Mutations at the interface between a minibinder and a bacterial TIGR00296 family protein

The binder covered a surface of a bacterial TIGR00296 family protein in which strands bearing hydrophobic side chains were bordered by helices, charged residues and a proline-containing loop. The structures and effects on binding described here were computed, not measured, and are presumably reasonable guesses.

The target sequence was: MEKEKAKILINLARESIEKGLKGKMYEPENIDTSKEIKEEFNYKRGVFTSLYVYPEKKLRGCIGVPYPVYPLWKAVIISSYESAFCDPRFNPLKKEEFSKIVIELTILTEPEKLTGEPEDYINQIEIGKHGLIVQRGIFKGLLLPQVAIEWNFNEEEFLSETCLKAGLPDNAWKDKDTSVYRFSGILIKEKEPFGEIEVKDLSSL

The starting binder, of 72 residues, was: MKLTPEEILAILAFLGLLGFEPPSGETPEEIVARLSDDQIRRALELIRDGRFIADSDAFDRFVRARRELARR

Structure prediction before any mutation:
Amino acid sequence: MEKEKAKILINLARESIEKGLKGKMYEPENIDTSKEIKEEFNYKRGVFTSLYVYPEKKLRGCIGVPYPVYPLWKAVIISSYESAFCDPRFNPLKKEEFSKIVIELTILTEPEKLTGEPEDYINQIEIGKHGLIVQRGIFKGLLLPQVAIEWNFNEEEFLSETCLKAGLPDNAWKDKDTSVYRFSGILIKEKEPFGEIEVKDLSSL
Amino acid sequence: MKLTPEEILAILAFLGLLGFEPPSGETPEEIVARLSDDQIRRALELIRDGRFIADSDAFDRFVRARRELARR
Repeated sequence: MEKEKAKILINLARESIEKGLKGKMYEPENIDTSKEIKEEFNYKRGVFTSLYVYPEKKLRGCIGVPYPVYPLWKAVIISSYESAFCDPRFNPLKKEEFSKIVIELTILTEPEKLTGEPEDYINQIEIGKHGLIVQRGIFKGLLLPQVAIEWNFNEEEFLSETCLKAGLPDNAWKDKDTSVYRFSGILIKEKEPFGEIEVKDLSSL
Repeated sequence: MKLTPEEILAILAFLGLLGFEPPSGETPEEIVARLSDDQIRRALELIRDGRFIADSDAFDRFVRARRELARR
């Protein structure tokens, strides 16, 4: 994704949060999104919006949907609003905080379910390319591709740690009742509040 | 607020509190009882709407601490 397009998506995230600070409902229709932006970003993607306190880089909120159920422009609006105001781990974002956070957008490829027997999963995961989703009933968790690089996980460790993230035993991926998905994507981040945008391809770490 | 056992498990799994070894060995009912009614309501709404919490910063710190202990 070109930096100019990535900047448009960050601005859309900022607008969504700003409207929420003014008491607007998070309804996507309440955001004045141009026809050109809707046409450019009409393709469906999973999105997460991560908010961090700057400069400490302390988590301030992160809500999203990893599955491609909304057009990208709409997914960014929804995820940004919910990360700022609906994350149960934090109080709703306050006006005085708006200039003191940085935004990171994670745009996912369509998650692909791993197939065959669990021992075949290891061959379907590429460290430095794929993130993982683990889901068993109400238990669900997701780890991004860079997590495996940062922690130097092999494929089995990555599966185990994603299970732990979901609130499951570390070997839950071996059960047929556990669904495992691989994905990749891109990361768009502000280096500082309202500042320079960096784009990373998560598929070639 | 009155919660079913399924709702308790769903809230704790969503917040990343289920399967995390608490220092006190608390039951799921005890852990959820420390959440405010507003936190519970917001979590249930997000769960119903198919949302995930993707940030793993607290979990990444937990993994880091666990690996440091294993090196000693």

Helix 3 of the binder lay against target P88. The following loop, binder residues 51 to 55, ran along target C62 to V65, and helix 4 covered target W151, F153 and E161. Each mutant was made from the best design so far, the incumbent, and compared with it.

The mutant combining L46I and F59L had a much lower predicted affinity. Binder L46 had packed against target I63 and P88, and binder F59 against target L143, E161 and K165. The mutant could not be placed reliably on the target, and this pair alone did not reveal which mutation was responsible.

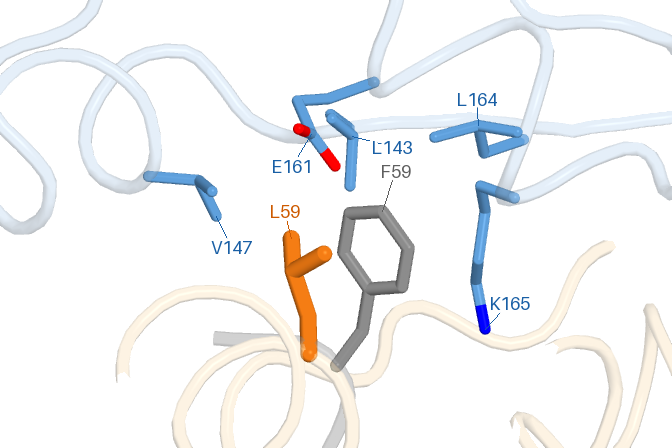
Binder F59L beside target L143, V147, E161, L164 and K165, with the old side chain in gray, the new in orange and target residues in blue. These views use one predicted model apiece and draw its polar contacts as dashes; the text follows the consensus of the predictions, so the two can differ.

Pairing L9V with L46V was expected to hurt binding severely. Again no dependable binding mode emerged. Binder L9 had made no consistent contact with the target, so suspicion fell on position 46, where the shorter valine may have failed to reach target I63 and P88.

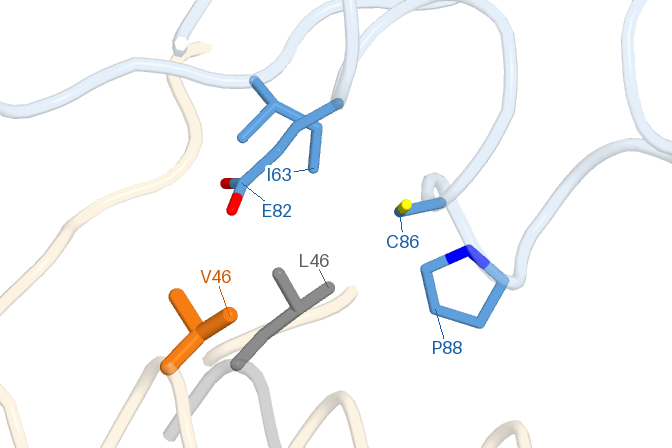
Binder L46V with target I63, E82, C86 and P88.

L46Y alone was predicted to be deleterious. The tyrosine kept the contacts with target I63 and P88 and added E82 and C86, but binder R51, F52 and I53 each lost some packing. The bulky ring may have gained its contacts by displacing the neighbouring loop.

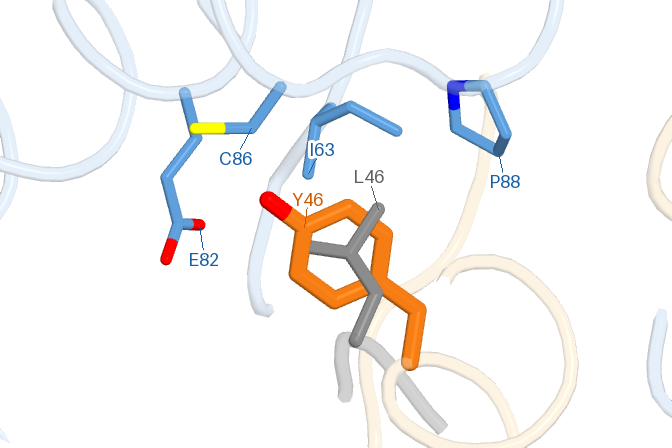
Binder L46Y with target I63, E82, C86 and P88.

A13I together with V63Y was expected to enhance affinity, and this mutant became the incumbent. Binder A13 had only grazed target A166, whereas isoleucine reached target I138 and F139, a nonpolar patch suited to a larger aliphatic group. Binder Y63 kept the valine's contact with target W151 and exchanged F153 for E161. Either mutation could have supplied the gain.

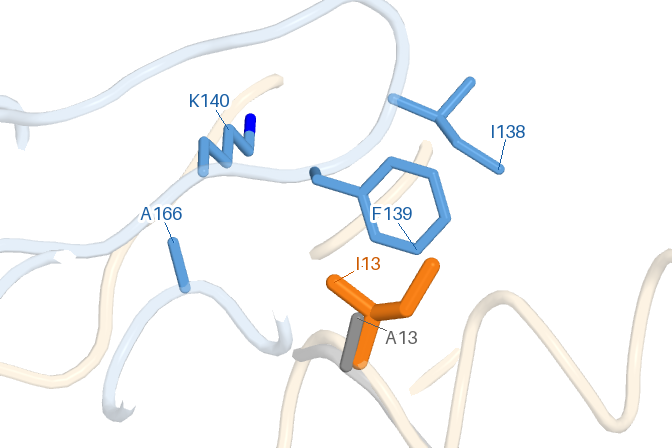
Binder A13I with target I138, F139, K140 and A166.

With L46I alone, predicted affinity decreased sharply. The leucine, now resting on target I63, E82 and C86, gave way to an isomer, and the complex no longer had a well-defined arrangement. Shape therefore seemed to matter more than greasiness: isoleucine, like valine, branches next to the backbone, which is less favourable in a helix and changes how the side chain packs.

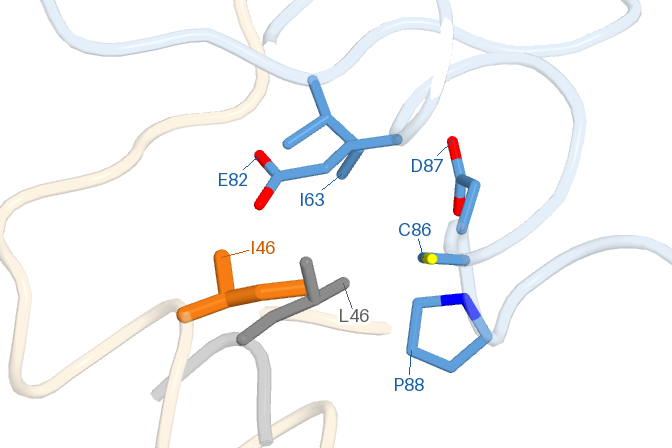
Binder L46I with target I63, E82, C86, D87 and P88.

The combination of F52W and Y63I was predicted to be beneficial, and both mutations were carried forward. Tryptophan occupied the same pocket as phenylalanine, among target F48, P66, Y67, I133, K140, G141 and L142, and kept the backbone hydrogen bond to target G64. Its larger ring may have filled the space more completely. Binder I63 gave up target E161 and packed against the aromatic pair W151 and F153, while binder R51 gained a hydrogen bond to target Y70. The two contributions could not be separated.

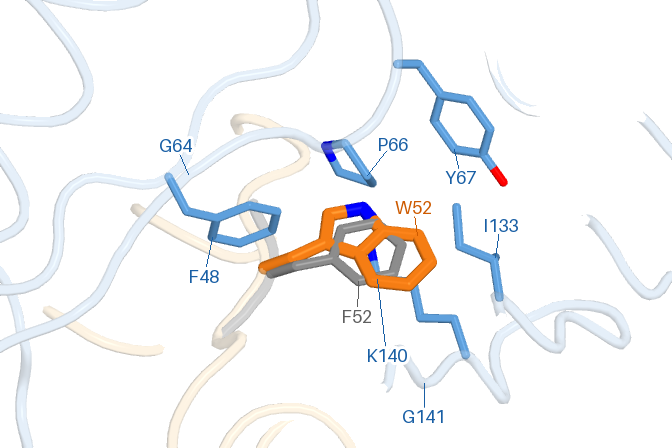
Binder F52W with target F48, G64, P66, Y67, I133, K140 and G141.

Introducing A54G with I63V was predicted to be neutral, so the incumbent stood. Glycine lost the alanine's packing on target F48, gained a backbone hydrogen bond to target C62 and kept the one to K165. Binder V63 touched target W151 and F153, as isoleucine had. Both changes might have been minor, or they might have cancelled.

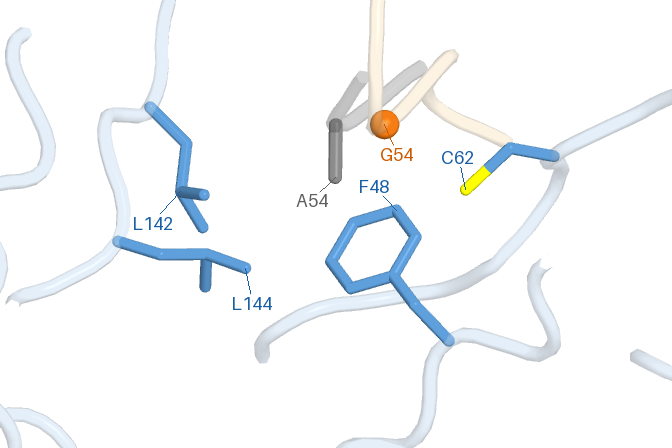
Binder A54G with target F48, C62, L142 and L144.

For L46F with D57W, predicted affinity was far lower. Large rings replaced the leucine on target I63, E82 and C86 and the aspartate beside target L59, and the binder's position became uncertain. Crowding was plausible at either site, and since tyrosine at 46 had still allowed a defined complex, phenylalanine could not be assumed to explain the whole loss.

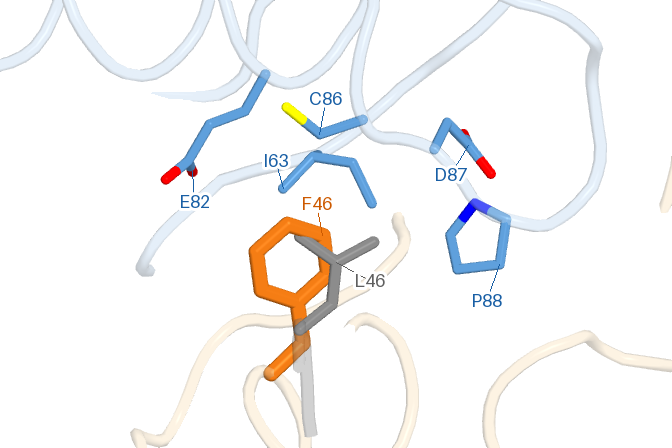
Binder L46F with target I63, E82, C86, D87 and P88.

L18F and R67K together left predicted affinity essentially unchanged and were not retained. Binder L18 had touched target F139 and G167, while phenylalanine found no lasting partner. Lysine at 67 stopped packing on target W151 but preserved the hydrogen bond to its backbone and the contact with F153. These peripheral positions appeared to have some latitude.

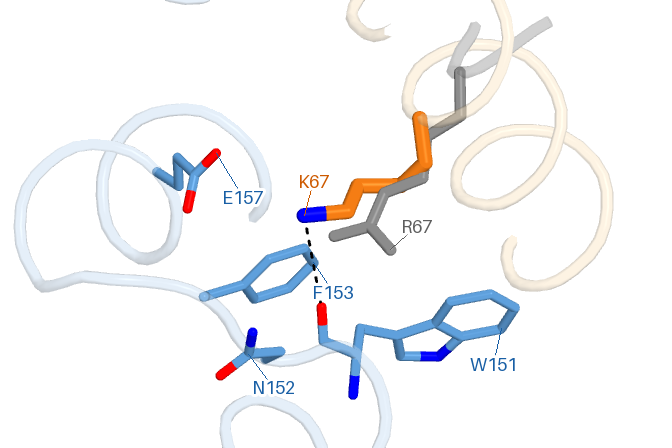
Binder R67K with target W151, N152, F153 and E157.

The mutant carrying R51Q and A54L was expected to reduce affinity greatly. Binder R51 had formed a salt bridge with target E82 and a hydrogen bond with Y70, and the shorter, neutral glutamine could not supply that charge. Leucine also added bulk where binder A54 sat against target F48. Either change might explain why no convincing complex was obtained.

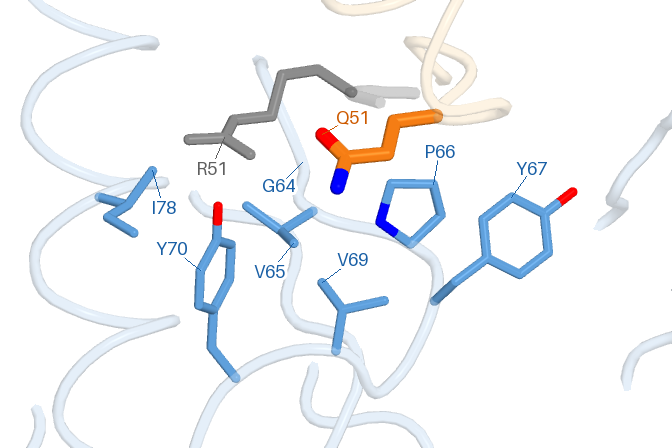
Binder R51Q with target G64, V65, P66, Y67, V69, Y70 and I78.

A43V was predicted to be strongly deleterious. Valine touched target P88 just as alanine had, but binder F14, L46 and D57 lost contacts with target P88, E82 and L59, respectively. These shifts hardly explained so large an effect, although a branched side chain may have kept helix 3 from seating closely on the proline.

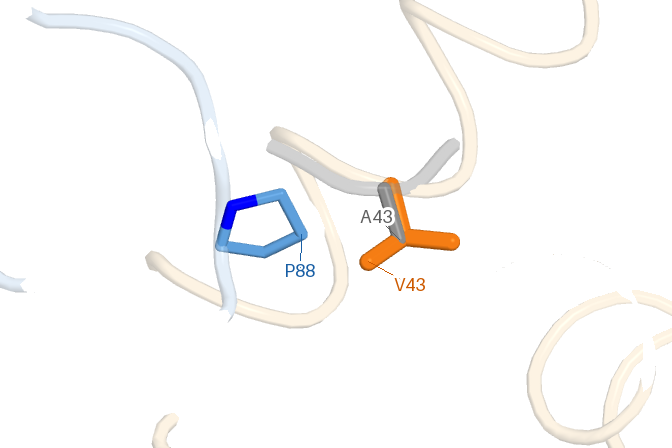
Binder A43V with target P88.

W52H lowered predicted affinity substantially. Histidine retained the backbone bond to target G64 and the packing on F48, P66 and K140, but no longer reached Y67, I133, G141 or L142. The smaller, more polar ring probably left much of this hydrophobic pocket unfilled.

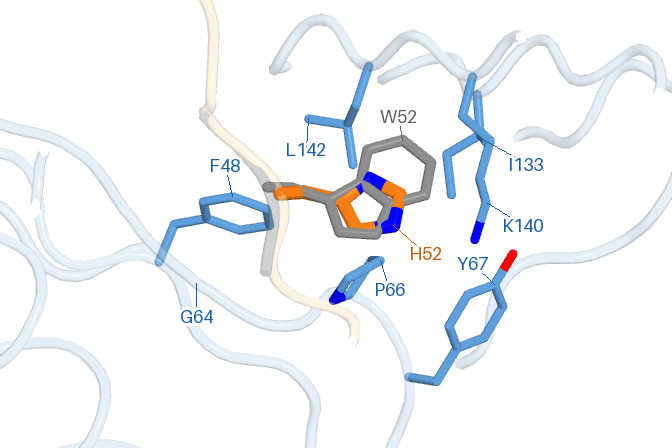
Binder W52H with target F48, G64, P66, Y67, I133, K140 and L142.

A54G on its own was expected to help, and it entered the incumbent. As before, glycine traded packing on target F48 for a backbone hydrogen bond with C62, and binder R51 now gained a backbone bond to target K140. Removing the methyl group may have let the loop settle against the target strand. The earlier neutral result thus suggested that I63V had offset this benefit, and that isoleucine suited binder position 63 better than valine.

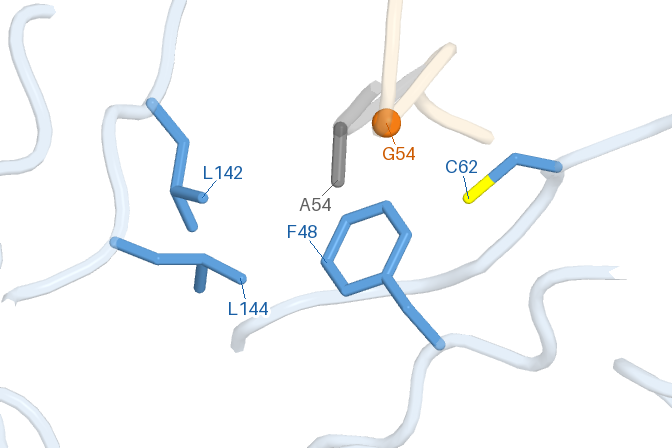
Binder A54G with target F48, C62, L142 and L144.

When L9M was combined with R64V, predicted affinity decreased. Binder L9 had by then come to rest on target I138, a contact that methionine did not maintain. Valine at 64 still touched target W151, though it offered less surface to the ring than arginine, and binder G54 lost its bond to target K165. Neither mutation could be singled out.

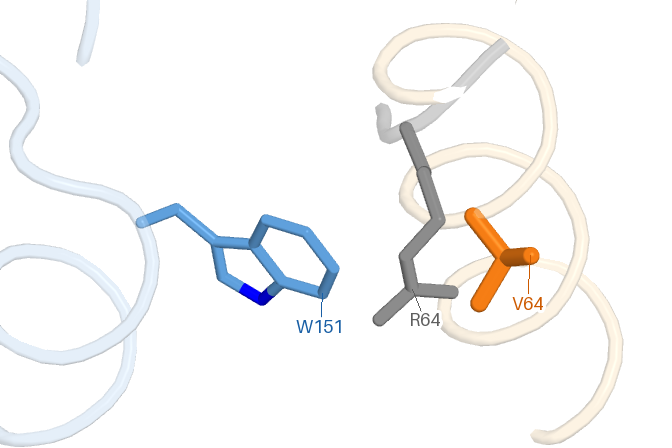
Binder R64V with target W151.

I53Y was expected to hurt binding. Tyrosine kept the isoleucine's contact with target R89 and extended to K165, but the neighbouring residues rearranged. Binder D55 gained a salt bridge with target R89 while losing its hydrogen bond to target Y52, and the bond to target K165 passed from binder G54 to D55. The ring may have distorted a loop that already fitted well.

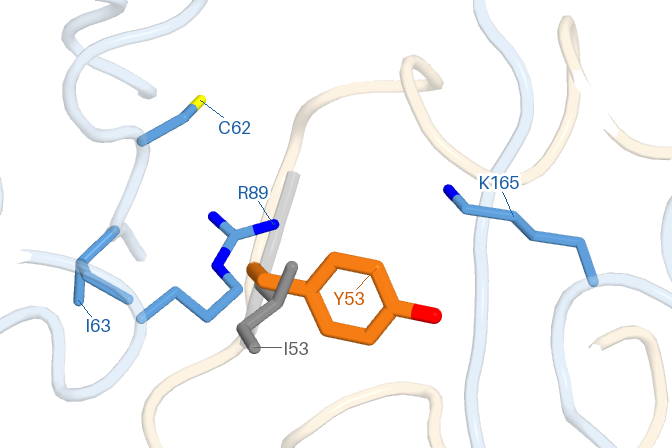
Binder I53Y with target C62, I63, R89 and K165.

The pair R42E and G54E gave a lower predicted affinity. Binder R42 had packed on target C86 and P88 and donated hydrogen bonds to the backbone of D87 and F90. Glutamate, which cannot donate such bonds when charged, merely brushed that loop. Binder E54 kept the backbone bond to target C62 and formed a salt bridge with K165, but any benefit was evidently too small to carry the pair.

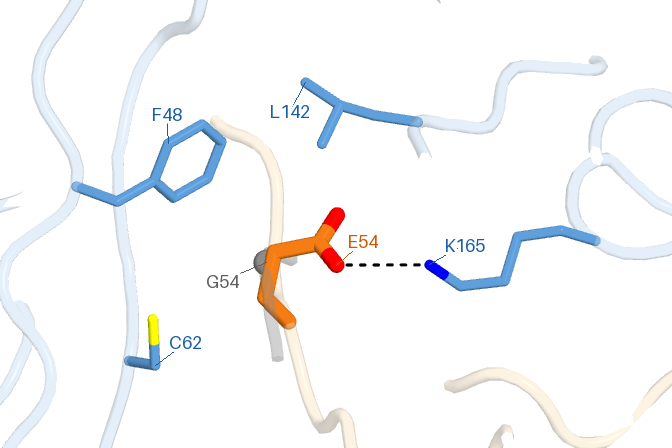
Binder G54E with target F48, C62, L142 and K165.

R42I with A43D was predicted to be highly deleterious. Isoleucine could not reproduce the arginine's hydrogen bonds, and aspartate put a charge where alanine had met the nonpolar ring of target P88. The complex was too uncertain for these explanations to be checked against new contacts.

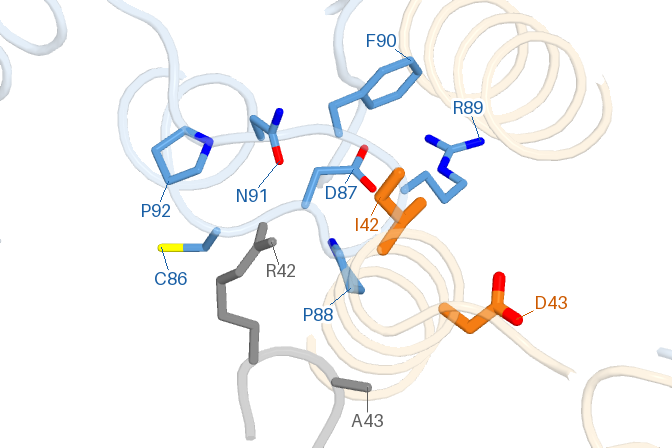
Binder R42I and A43D, laid onto the incumbent's pose, with target C86, D87, P88, R89, F90, N91 and P92.

With R42H and R51V, predicted affinity fell steeply. The mutant lacked both the arginine that held the target's P88 loop and the one paired with target E82, and it found no reliable placement. Histidine and valine presumably lacked the reach and charge for these roles, although neither arginine was ever replaced alone.

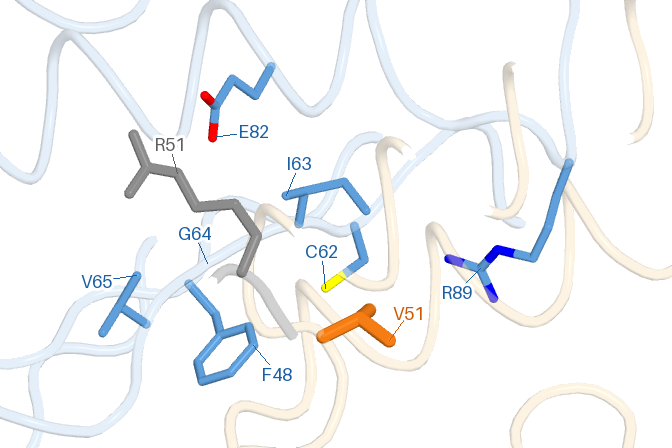
Binder R51V, laid onto the incumbent's pose, with target F48, C62, I63, G64, V65, E82 and R89.

The best design overall differed from the start by A13I, F52W, A54G and V63I, the last by way of tyrosine. Its predicted affinity was much higher, and its interface was modelled with confidence.

Its sequence was: MKLTPEEILAILIFLGLLGFEPPSGETPEEIVARLSDDQIRRALELIRDGRWIGDSDAFDRFIRARRELARR

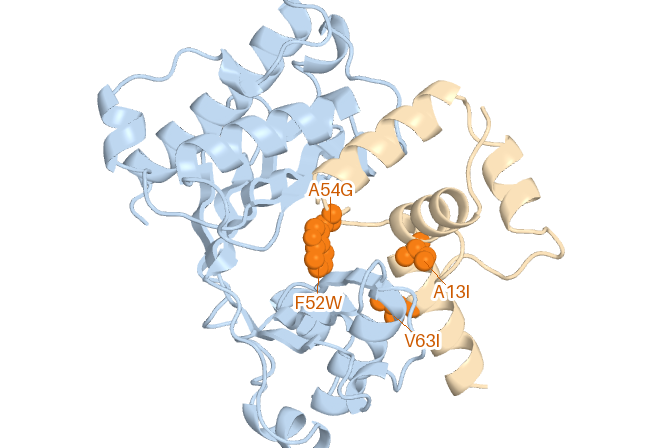
The whole final complex, with the target in pale blue, the binder in pale orange and side chains that differ from the start as orange spheres.

The predictions favoured a binder anchored by a large hydrophobic aromatic at position 52, in the pocket around target F48, Y67 and I133, with isoleucine at 53 and glycine at 54 keeping the loop against target C62 and G64. On helix 3 they favoured leucine at 46 and a small alanine at 43, facing target P88. On evidence from paired mutations, they also supported arginine at 42 for the backbone of the target's P88 loop, arginine at 51 for target E82, and isoleucines at 13 and 63 for the target's I138/F139 and W151/F153 patches. They disfavoured branching next to the backbone at binder positions 43 and 46, tyrosine at 46 or 53, and a small polar ring at 52, and suggested caution in removing either arginine.